Biochemist: The target is a bacterial serine protease, possibly just one domain of it: MPHPPTAPPADDPPSDGPTANDEPAPGERGALCGTRGATPCGEGLQCIHPIEADCGATDRPGRCEPRPEACTQIYRPVCGCDGRTYGNECDAHMHGVSARREGEC

The starting binder is an antibody Fv: VH: EVQLVESGGGLVQPGGSLRLSCAASGFTFSSEQIHWVRQAPGKGLEWVASIELVDGDTYYADSVKGRFTISADTSKNTAYLQMNSLRAEDTAVYYCARRNKDIPGGYPFVYWGQGTLVTVSS VL: DIQMTQSPSSLSASVGDRVTITCRASQSILSALAWYQQKPGKAPKLLIYSASNLESGVPSRFSGSRSGTDFTLTISSLQPEDFATYYCQQYYDPPRTFGEGTKVEIK

A model of the two together, with the target as the first chain:
Amino acid sequence: MPHPPTAPPADDPPSDGPTANDEPAPGERGALCGTRGATPCGEGLQCIHPIEADCGATDRPGRCEPRPEACTQIYRPVCGCDGRTYGNECDAHMHGVSARREGEC
Amino acid sequence: EVQLVESGGGLVQPGGSLRLSCAASGFTFSSEQIHWVRQAPGKGLEWVASIELVDGDTYYADSVKGRFTISADTSKNTAYLQMNSLRAEDTAVYYCARRNKDIPGGYPFVYWGQGTLVTVSS
Amino acid sequence: DIQMTQSPSSLSASVGDRVTITCRASQSILSALAWYQQKPGKAPKLLIYSASNLESGVPSRFSGSRSGTDFTLTISSLQPEDFATYYCQQYYDPPRTFGEGTKVEIK
Repeated sequence: MPHPPTAPPADDPPSDGPTANDEPAPGERGALCGTRGATPCGEGLQCIHPIEADCGATDRPGRCEPRPEACTQIYRPVCGCDGRTYGNECDAHMHGVSARREGEC
Repeated sequence: EVQLVESGGGLVQPGGSLRLSCAASGFTFSSEQIHWVRQAPGKGLEWVASIELVDGDTYYADSVKGRFTISADTSKNTAYLQMNSLRAEDTAVYYCARRNKDIPGGYPFVYWGQGTLVTVSS
Repeated sequence: DIQMTQSPSSLSASVGDRVTITCRASQSILSALAWYQQKPGKAPKLLIYSASNLESGVPSRFSGSRSGTDFTLTISSLQPEDFATYYCQQYYDPPRTFGEGTKVEIK
């Protein structure tokens, strides 16, 4: 007895995302952000550039990260991308600022 | 609108115990760090203890380790300092304090209560 | 522990005087230093944070500076409400430690 054709053709499978397996969906935690055309980070998240991204210079991406609600009060300063000294990198992130480099400005 | 109000001070004999309270309002208590700072009469300021309310981590000055316990009840927006085995040198005004999270790198104490006096005397 | 050596322990001054108070840290603390003012029977009030940043609402006659491990609080023109005791505090490394205070008295 021939079986009916398989389920609807694969002409609508979800398009492959970038390296589809483990990559976050756009706007989710860990997703790339801060470049032209990038999806904004979702609610409760912010775009954080690592130091090597030089505050997003030359369209370098950050990653969507939650804003910390508490940080240690250990003084290990960073110079923020806004030109202000923060007490540590967590403190900068609590204020929505990526670190430009380690140390005081 | 941030307020910290200490209570529970009084006269106690050496070896006795007291519990101080720090009632807090005007901020999200569970995301803060609360500190106790004391000042002996006519003397300077000494940090005593702190609690990080997000994870419950506690810290103590060496002068009080093993005798004092800091705790909190987030449902009452109140921190506590249980002081046991009190000594004459524990006589001080006890303040609770916290930083202003809105100031970048602002780890100094911006908000202080008015203090509660503990006198340890025979 | 980081020791904060504050000087002088007291001084007498007249309204209008320039007043300078110093603290020296026993090791580098970078800019992690605060200055407080305390009047009798009152809690301390923050004046300066990060060595030189004026807290909101503090008059501009107050200023702070750093040279290495030496920190200075300056009152450019002393006012009657400035007679108080002043403390420095480091927050670089636990435990947080204070200077012993400088009492500023009217001459």

Where do they meet?

Structural biologist: Mainly along the target loop from E69 to P77, the stretch from R84 to H95, and E104. Numbering is sequential along each chain. All structures and outcomes here are computed predictions, untested by experiment.

Biochemist: The first mutant combines heavy-chain G105F/Y107F with light-chain I29M. G105's backbone hydrogen-bonds to target D91, Y107 lies against target Q73, Y75 and G87 and bonds to N88, and I29 has no steady contact. Could this cost some grip?

Structural biologist: Yes, the predicted grip loosens. F105 meets target R84, T85 and Y86, but both hydrogen bonds go. No single mutation can take the blame.

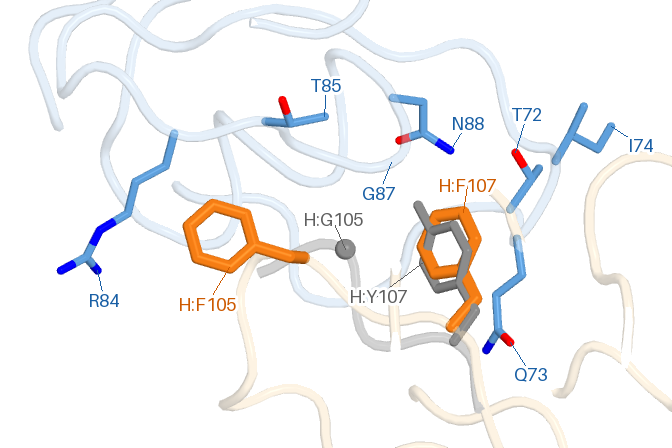
Heavy-chain G105F/Y107F near target Q73, R84, T85 and N88, with old side chains gray, new ones orange and the target blue. Each close-up shows one of several predicted models, with close polar atoms joined by dashes; the text follows the consensus of the predictions, so the two can differ.

Biochemist: Heavy-chain I103 grazes target H95. Predict the effect of I103N on complex formation.

Structural biologist: It is predicted to be essentially unaffected. Asparagine finds no steady partner, so that contact probably matters little.

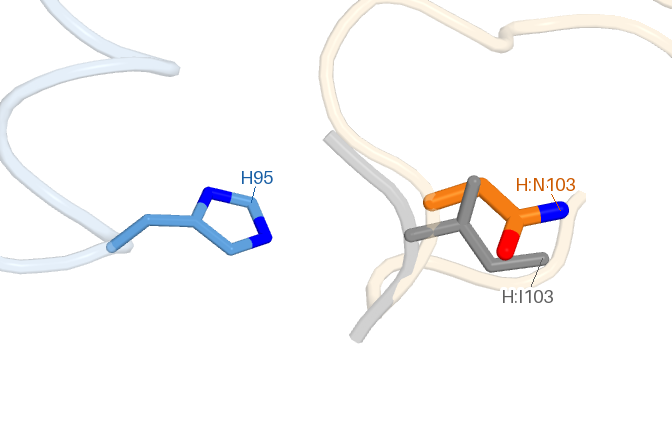
Heavy-chain I103N beside target H95.

Biochemist: Light-chain S31 hydrogen-bonds to target E104 through backbone and side chain. How does S31A look?

Structural biologist: Very poor; predicted binding deteriorates sharply, with no reliable pose. Losing the hydroxyl that bonds to the carboxylate is a likely cause.

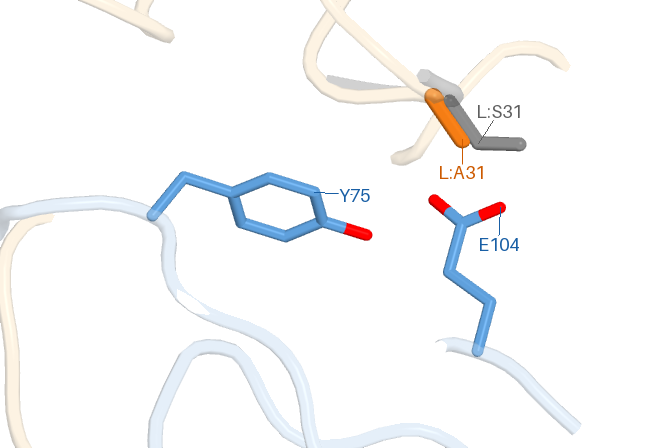
Light-chain S31A laid onto the parent's pose, near target Y75 and E104.

Biochemist: Light-chain L30 rests against target Y75 and P77. Could L30V weaken the hold?

Structural biologist: Yes, the modelled hold loosens greatly. The pose is uncertain, but valine may be too short to reach those rings.

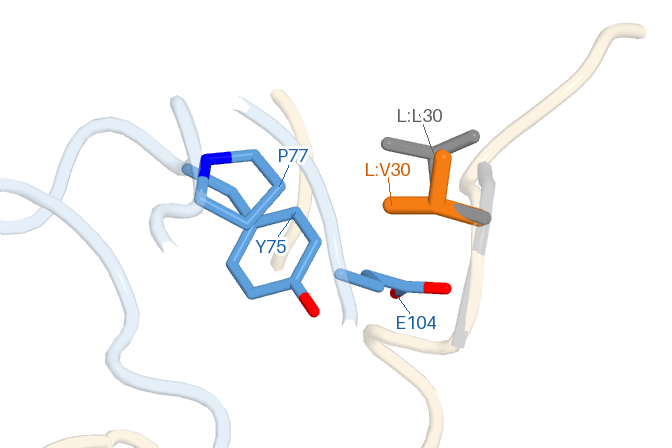
Light-chain L30V laid onto the parent's pose, near target Y75 and P77.

Biochemist: What about heavy-chain Y107H, replacing the tyrosine among target Q73, Y75, G87 and N88?

Structural biologist: Complex formation is predicted to be disfavoured. Histidine cannot be placed confidently; a smaller, more polar ring may fill this space poorly.

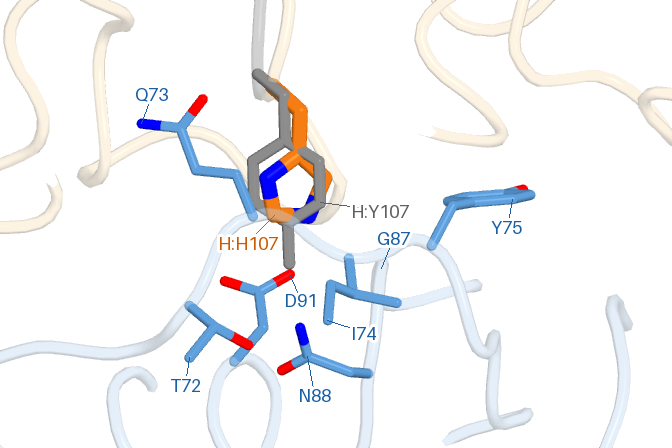
Heavy-chain Y107H among target Q73, Y75, G87 and N88.

Biochemist: Heavy-chain R99K/Y107F with light-chain S31L changes that tyrosine, an arginine skimming target Q73, D91 and M94, and the serine bonded to target E104. How does it look?

Structural biologist: Computed binding deteriorates greatly, and no dependable pose emerges. The missing serine hydroxyl is a suspect, given S31A, but is not isolated here.

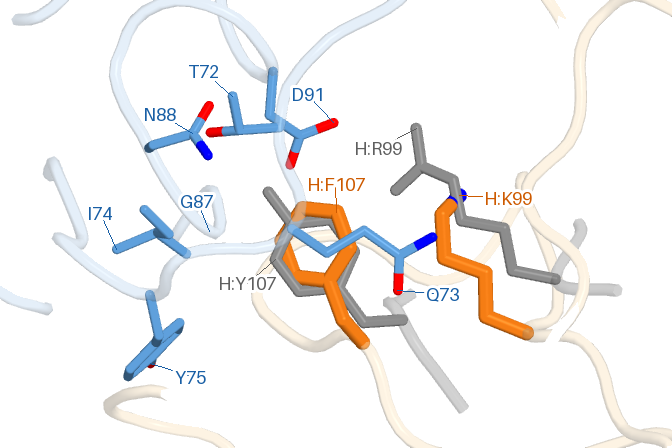
Heavy-chain R99K/Y107F near target Q73, Y75 and D91.

Biochemist: Could heavy-chain Y107F alone, removing the hydroxyl by target N88, cost some grip?

Structural biologist: No, the predicted grip tightens, and this becomes the parent sequence. The ring keeps its packing without the N88 bond. Heavy-chain S31 and E52 now touch target E69 and T72 respectively, and heavy-chain H35 bonds to target Q73. A nonpolar ring may let the interface settle better.

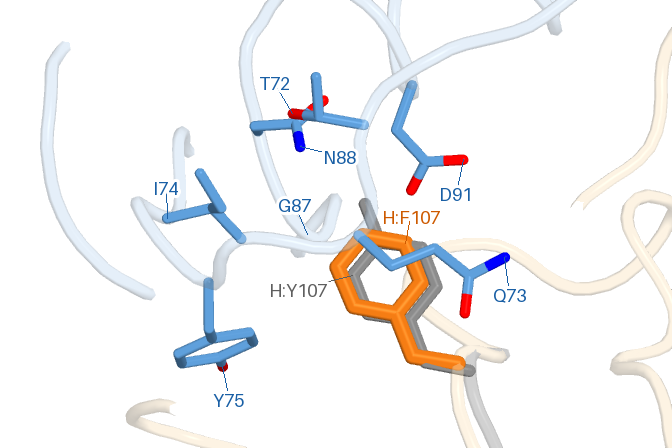
Heavy-chain Y107F among target Q73, Y75, G87 and N88.

Biochemist: Take heavy-chain D55S with light-chain Y91F/P94Y. Only Y91 has a steady contact, with target Y75. What is the prediction?

Structural biologist: Complex formation is predicted to be favoured, and all three join the parent sequence. F91 stays on target Y75, while Y94 and heavy-chain F107 reach target I74. Light-chain Y92 gains a backbone-to-backbone hydrogen bond with target Y75, and heavy-chain Q33 bonds to target C71's backbone, though some other contacts go. Covering the hydrophobic I74 plausibly helps, but the credit cannot be divided.

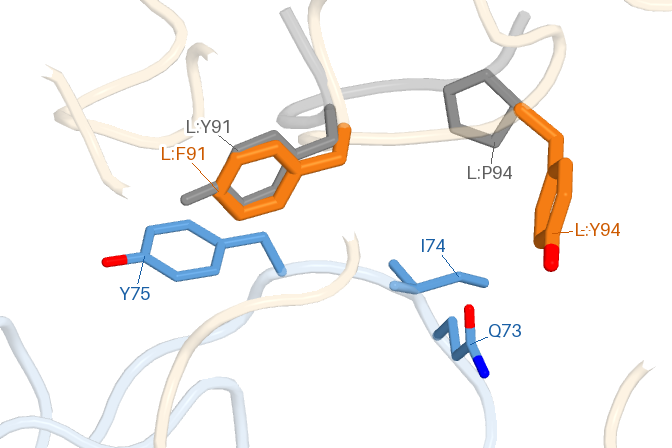
Light-chain Y91F/P94Y near target Q73, I74 and Y75.

Biochemist: Light-chain Y92 both leans on target Y75 and makes that backbone bond. How does Y92P look?

Structural biologist: Very poor; expected binding falls steeply. Proline still touches Y75 but lacks an amide hydrogen, which may explain the lost bond. Packing on target I74 also goes, as does light-chain D93's salt bridge to target R76.

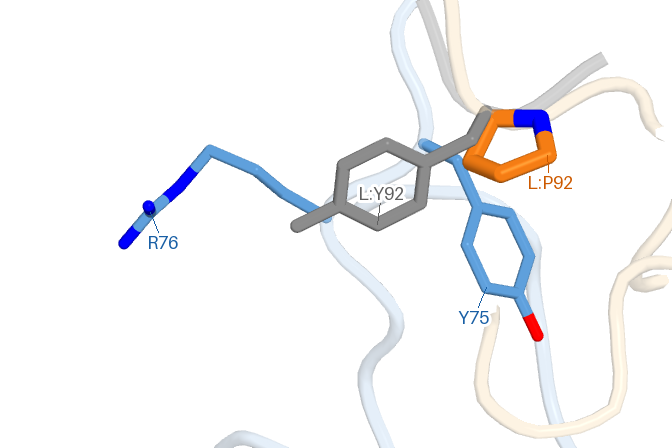
Light-chain Y92P beside target Y75 and R76.

Biochemist: Light-chain Y49, in the framework, has no steady target contact. Could Y49D loosen the grip?

Structural biologist: No, the modelled grip tightens, so Y49D enters the parent sequence. Aspartate makes no steady contact either. Heavy-chain V54 regains target A70, and heavy-chain G105 switches its bond from target D91 to G87's backbone. The contacts offer no direct explanation.

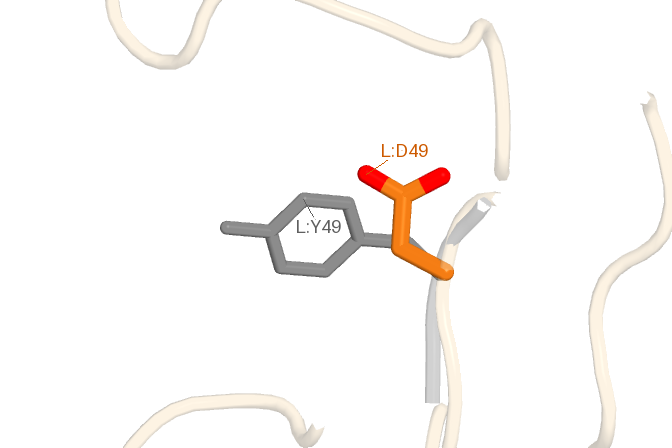
Light-chain Y49D, with no target residue close enough to draw.

Biochemist: Heavy-chain N100 also lacks a steady partner. Predict the outcome of N100D.

Structural biologist: Complex formation is expected to stay about the same, so the parent sequence stands. Aspartate remains unengaged, although heavy-chain G105 recovers its bond to target D91.

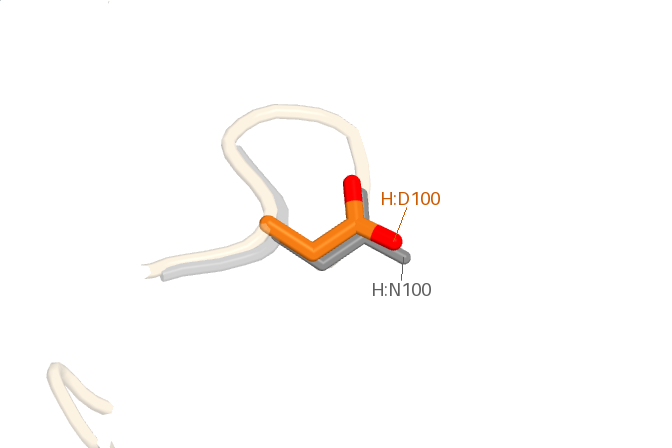
Heavy-chain N100D, with no target residue close enough to draw.

Biochemist: Heavy-chain D102 only brushes target H95. How does D102G look?

Structural biologist: Poor; predicted binding deteriorates. Glycine still brushes H95, but heavy-chain F107 loses target I74. Perhaps the loop becomes too flexible.

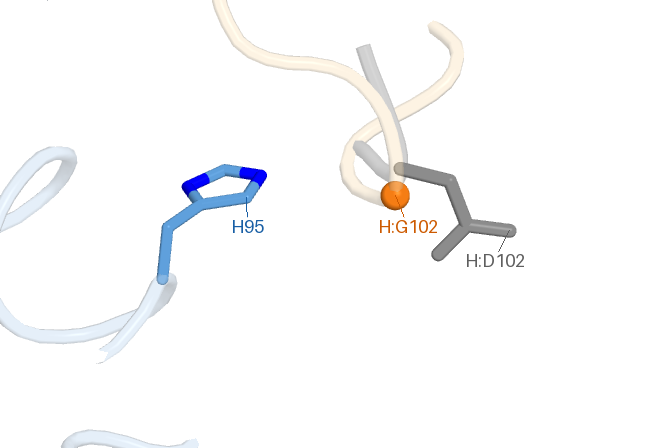
Heavy-chain D102G beside target H95.

Biochemist: Consider heavy-chain Y59F/P104A with light-chain S31R. Y59 grazes target T72, P104 nestles against target R84, Y86 and H95, and S31 bonds to target E104. Could the grip suffer?

Structural biologist: Yes, the computed grip loosens. F59 loses T72, and A104 loses H95. R31 keeps the backbone bond to E104 but not the side-chain one, and light-chain R66 loses its salt bridge there. Any of these losses could contribute.

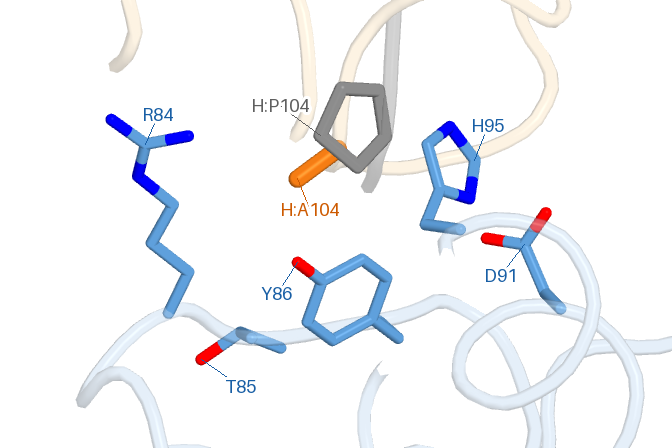
Heavy-chain P104A near target R84, Y86 and H95.

Biochemist: What do you expect from light-chain Y92F, where tyrosine packs and pairs backbones with target Y75?

Structural biologist: Complex formation is predicted to be about unchanged. Both interactions persist, suggesting the hydroxyl is dispensable. The parent sequence keeps tyrosine.

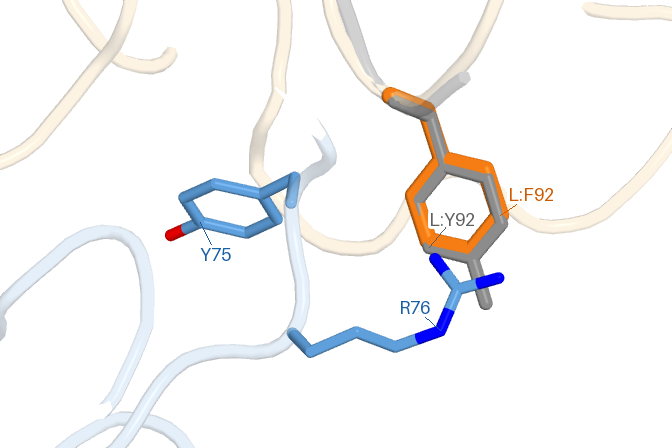
Light-chain Y92F beside target Y75 and R76.

Biochemist: Now heavy-chain P104L with light-chain I29V/F91L. P104 contacts target R84, Y86 and H95; I29 skims target Y75, and F91 presses against it. How does this look?

Structural biologist: Very poor; modelled binding drops sharply. L104 keeps its partners, but V29 loses Y75 and L91 hardly reaches it. Light-chain Y92's backbone bond goes too, so weakened support around Y75 is a plausible cause.

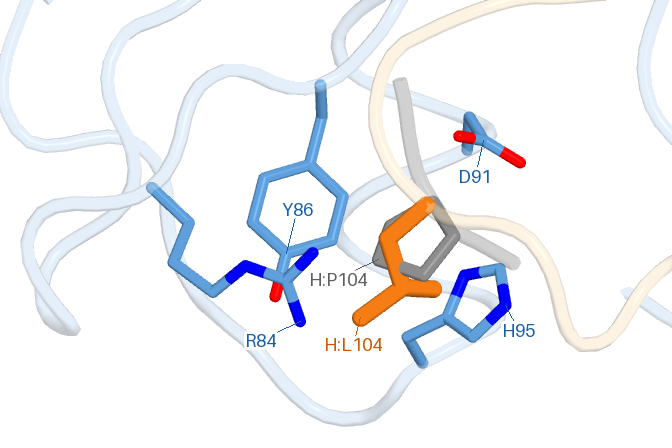
Heavy-chain P104L near target R84, Y86 and H95.

Biochemist: Heavy-chain F107 touches target Q73, I74, Y75 and G87. Could the reversion F107Y cost grip?

Structural biologist: Yes, the predicted grip loosens. Tyrosine gains hydrogen bonds to target N88 and D91 but loses I74. Those bonds may not repay the cost of stripping water from the hydroxyl.

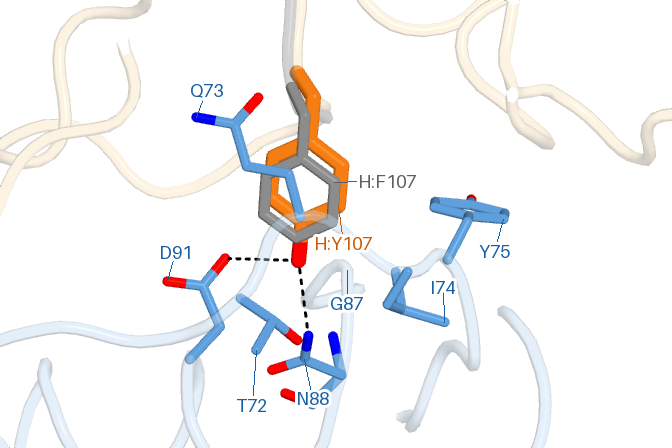
Heavy-chain F107Y near target I74, N88 and D91.

Biochemist: Predict heavy-chain Q33A with light-chain F91R/R96Y. Q33 bonds to target C71's backbone and touches Q73, F91 contacts target Y75, and R96 bonds to target Q73's backbone.

Structural biologist: Complex formation is predicted to be roughly unaffected, and the parent sequence stays. A33 still touches Q73, Y96 keeps the backbone bond, and R91 bonds to Q73. Heavy-chain E32 takes over the C71 bond. Such gains may offset losses at target I74 and Y75.

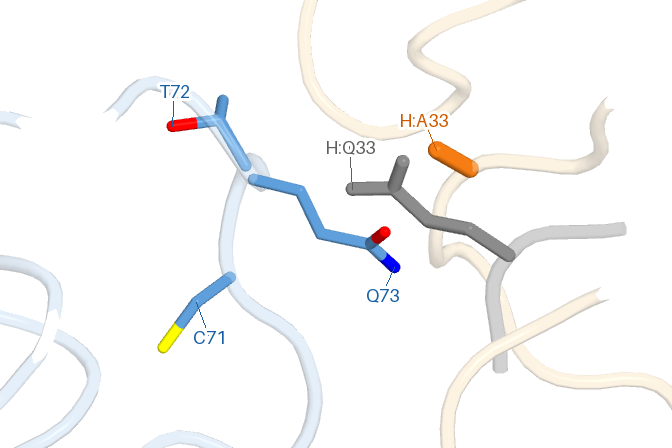
Heavy-chain Q33A near target C71, T72 and Q73.

Biochemist: How does light-chain F91L look alone, replacing the ring against target Y75?

Structural biologist: Very poor; predicted binding deteriorates greatly. Leucine scarcely reaches Y75. Light-chain Y92 loses its backbone bond, while heavy-chain H35 loses its bond to target Q73 and heavy-chain F107 leaves target I74. Leucine seemingly supplies neither a ring's packing nor the polar alternative that arginine offers in the combined mutant.

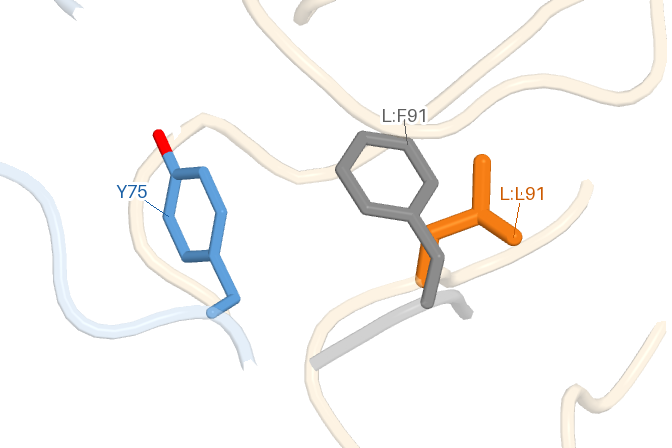
Light-chain F91L beside target Y75.

Biochemist: Which design comes out best overall?

Structural biologist: The one carrying heavy-chain D55S/Y107F and light-chain Y49D/Y91F/P94Y. It has a confidently modelled interface and is predicted to bind far better than the start: VH: EVQLVESGGGLVQPGGSLRLSCAASGFTFSSEQIHWVRQAPGKGLEWVASIELVSGDTYYADSVKGRFTISADTSKNTAYLQMNSLRAEDTAVYYCARRNKDIPGGFPFVYWGQGTLVTVSS VL: DIQMTQSPSSLSASVGDRVTITCRASQSILSALAWYQQKPGKAPKLLIDSASNLESGVPSRFSGSRSGTDFTLTISSLQPEDFATYYCQQFYDYPRTFGEGTKVEIK

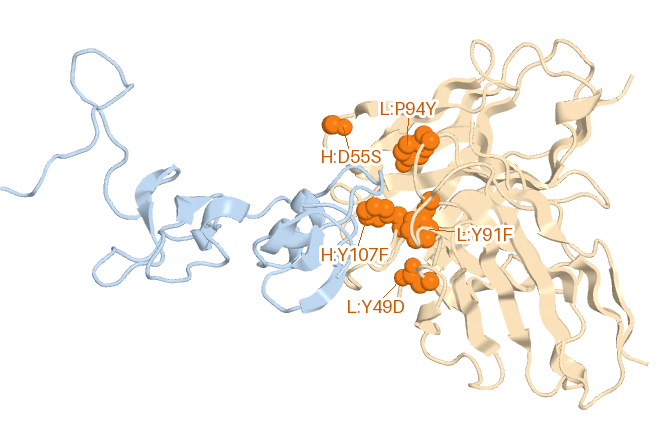
The final complex, with the target pale blue, the binder pale orange and side chains that differ from the start as orange spheres.

Biochemist: So what does this target want from a binder?

Structural biologist: The predictions favour enclosing target Q73, I74 and Y75. That means phenylalanine at heavy-chain 107, leucine at light-chain 30, and aromatic rings at light-chain 91, 92 and perhaps 94, with 92's backbone free to bond. Heavy-chain Q33 and H35 and light-chain R96 supply hydrogen bonds to that loop, although another polar arrangement fares similarly.

Around this core, they favour light-chain S31 and R66 facing target E104, and heavy-chain P104 against target R84, Y86 and H95. Aspartate at light-chain 49 appears to help indirectly. They argue against polar rings at heavy-chain 107, glycine at heavy-chain 102 and, on the light chain, valine at 30, losing serine at 31, leucine at 91 or proline at 92.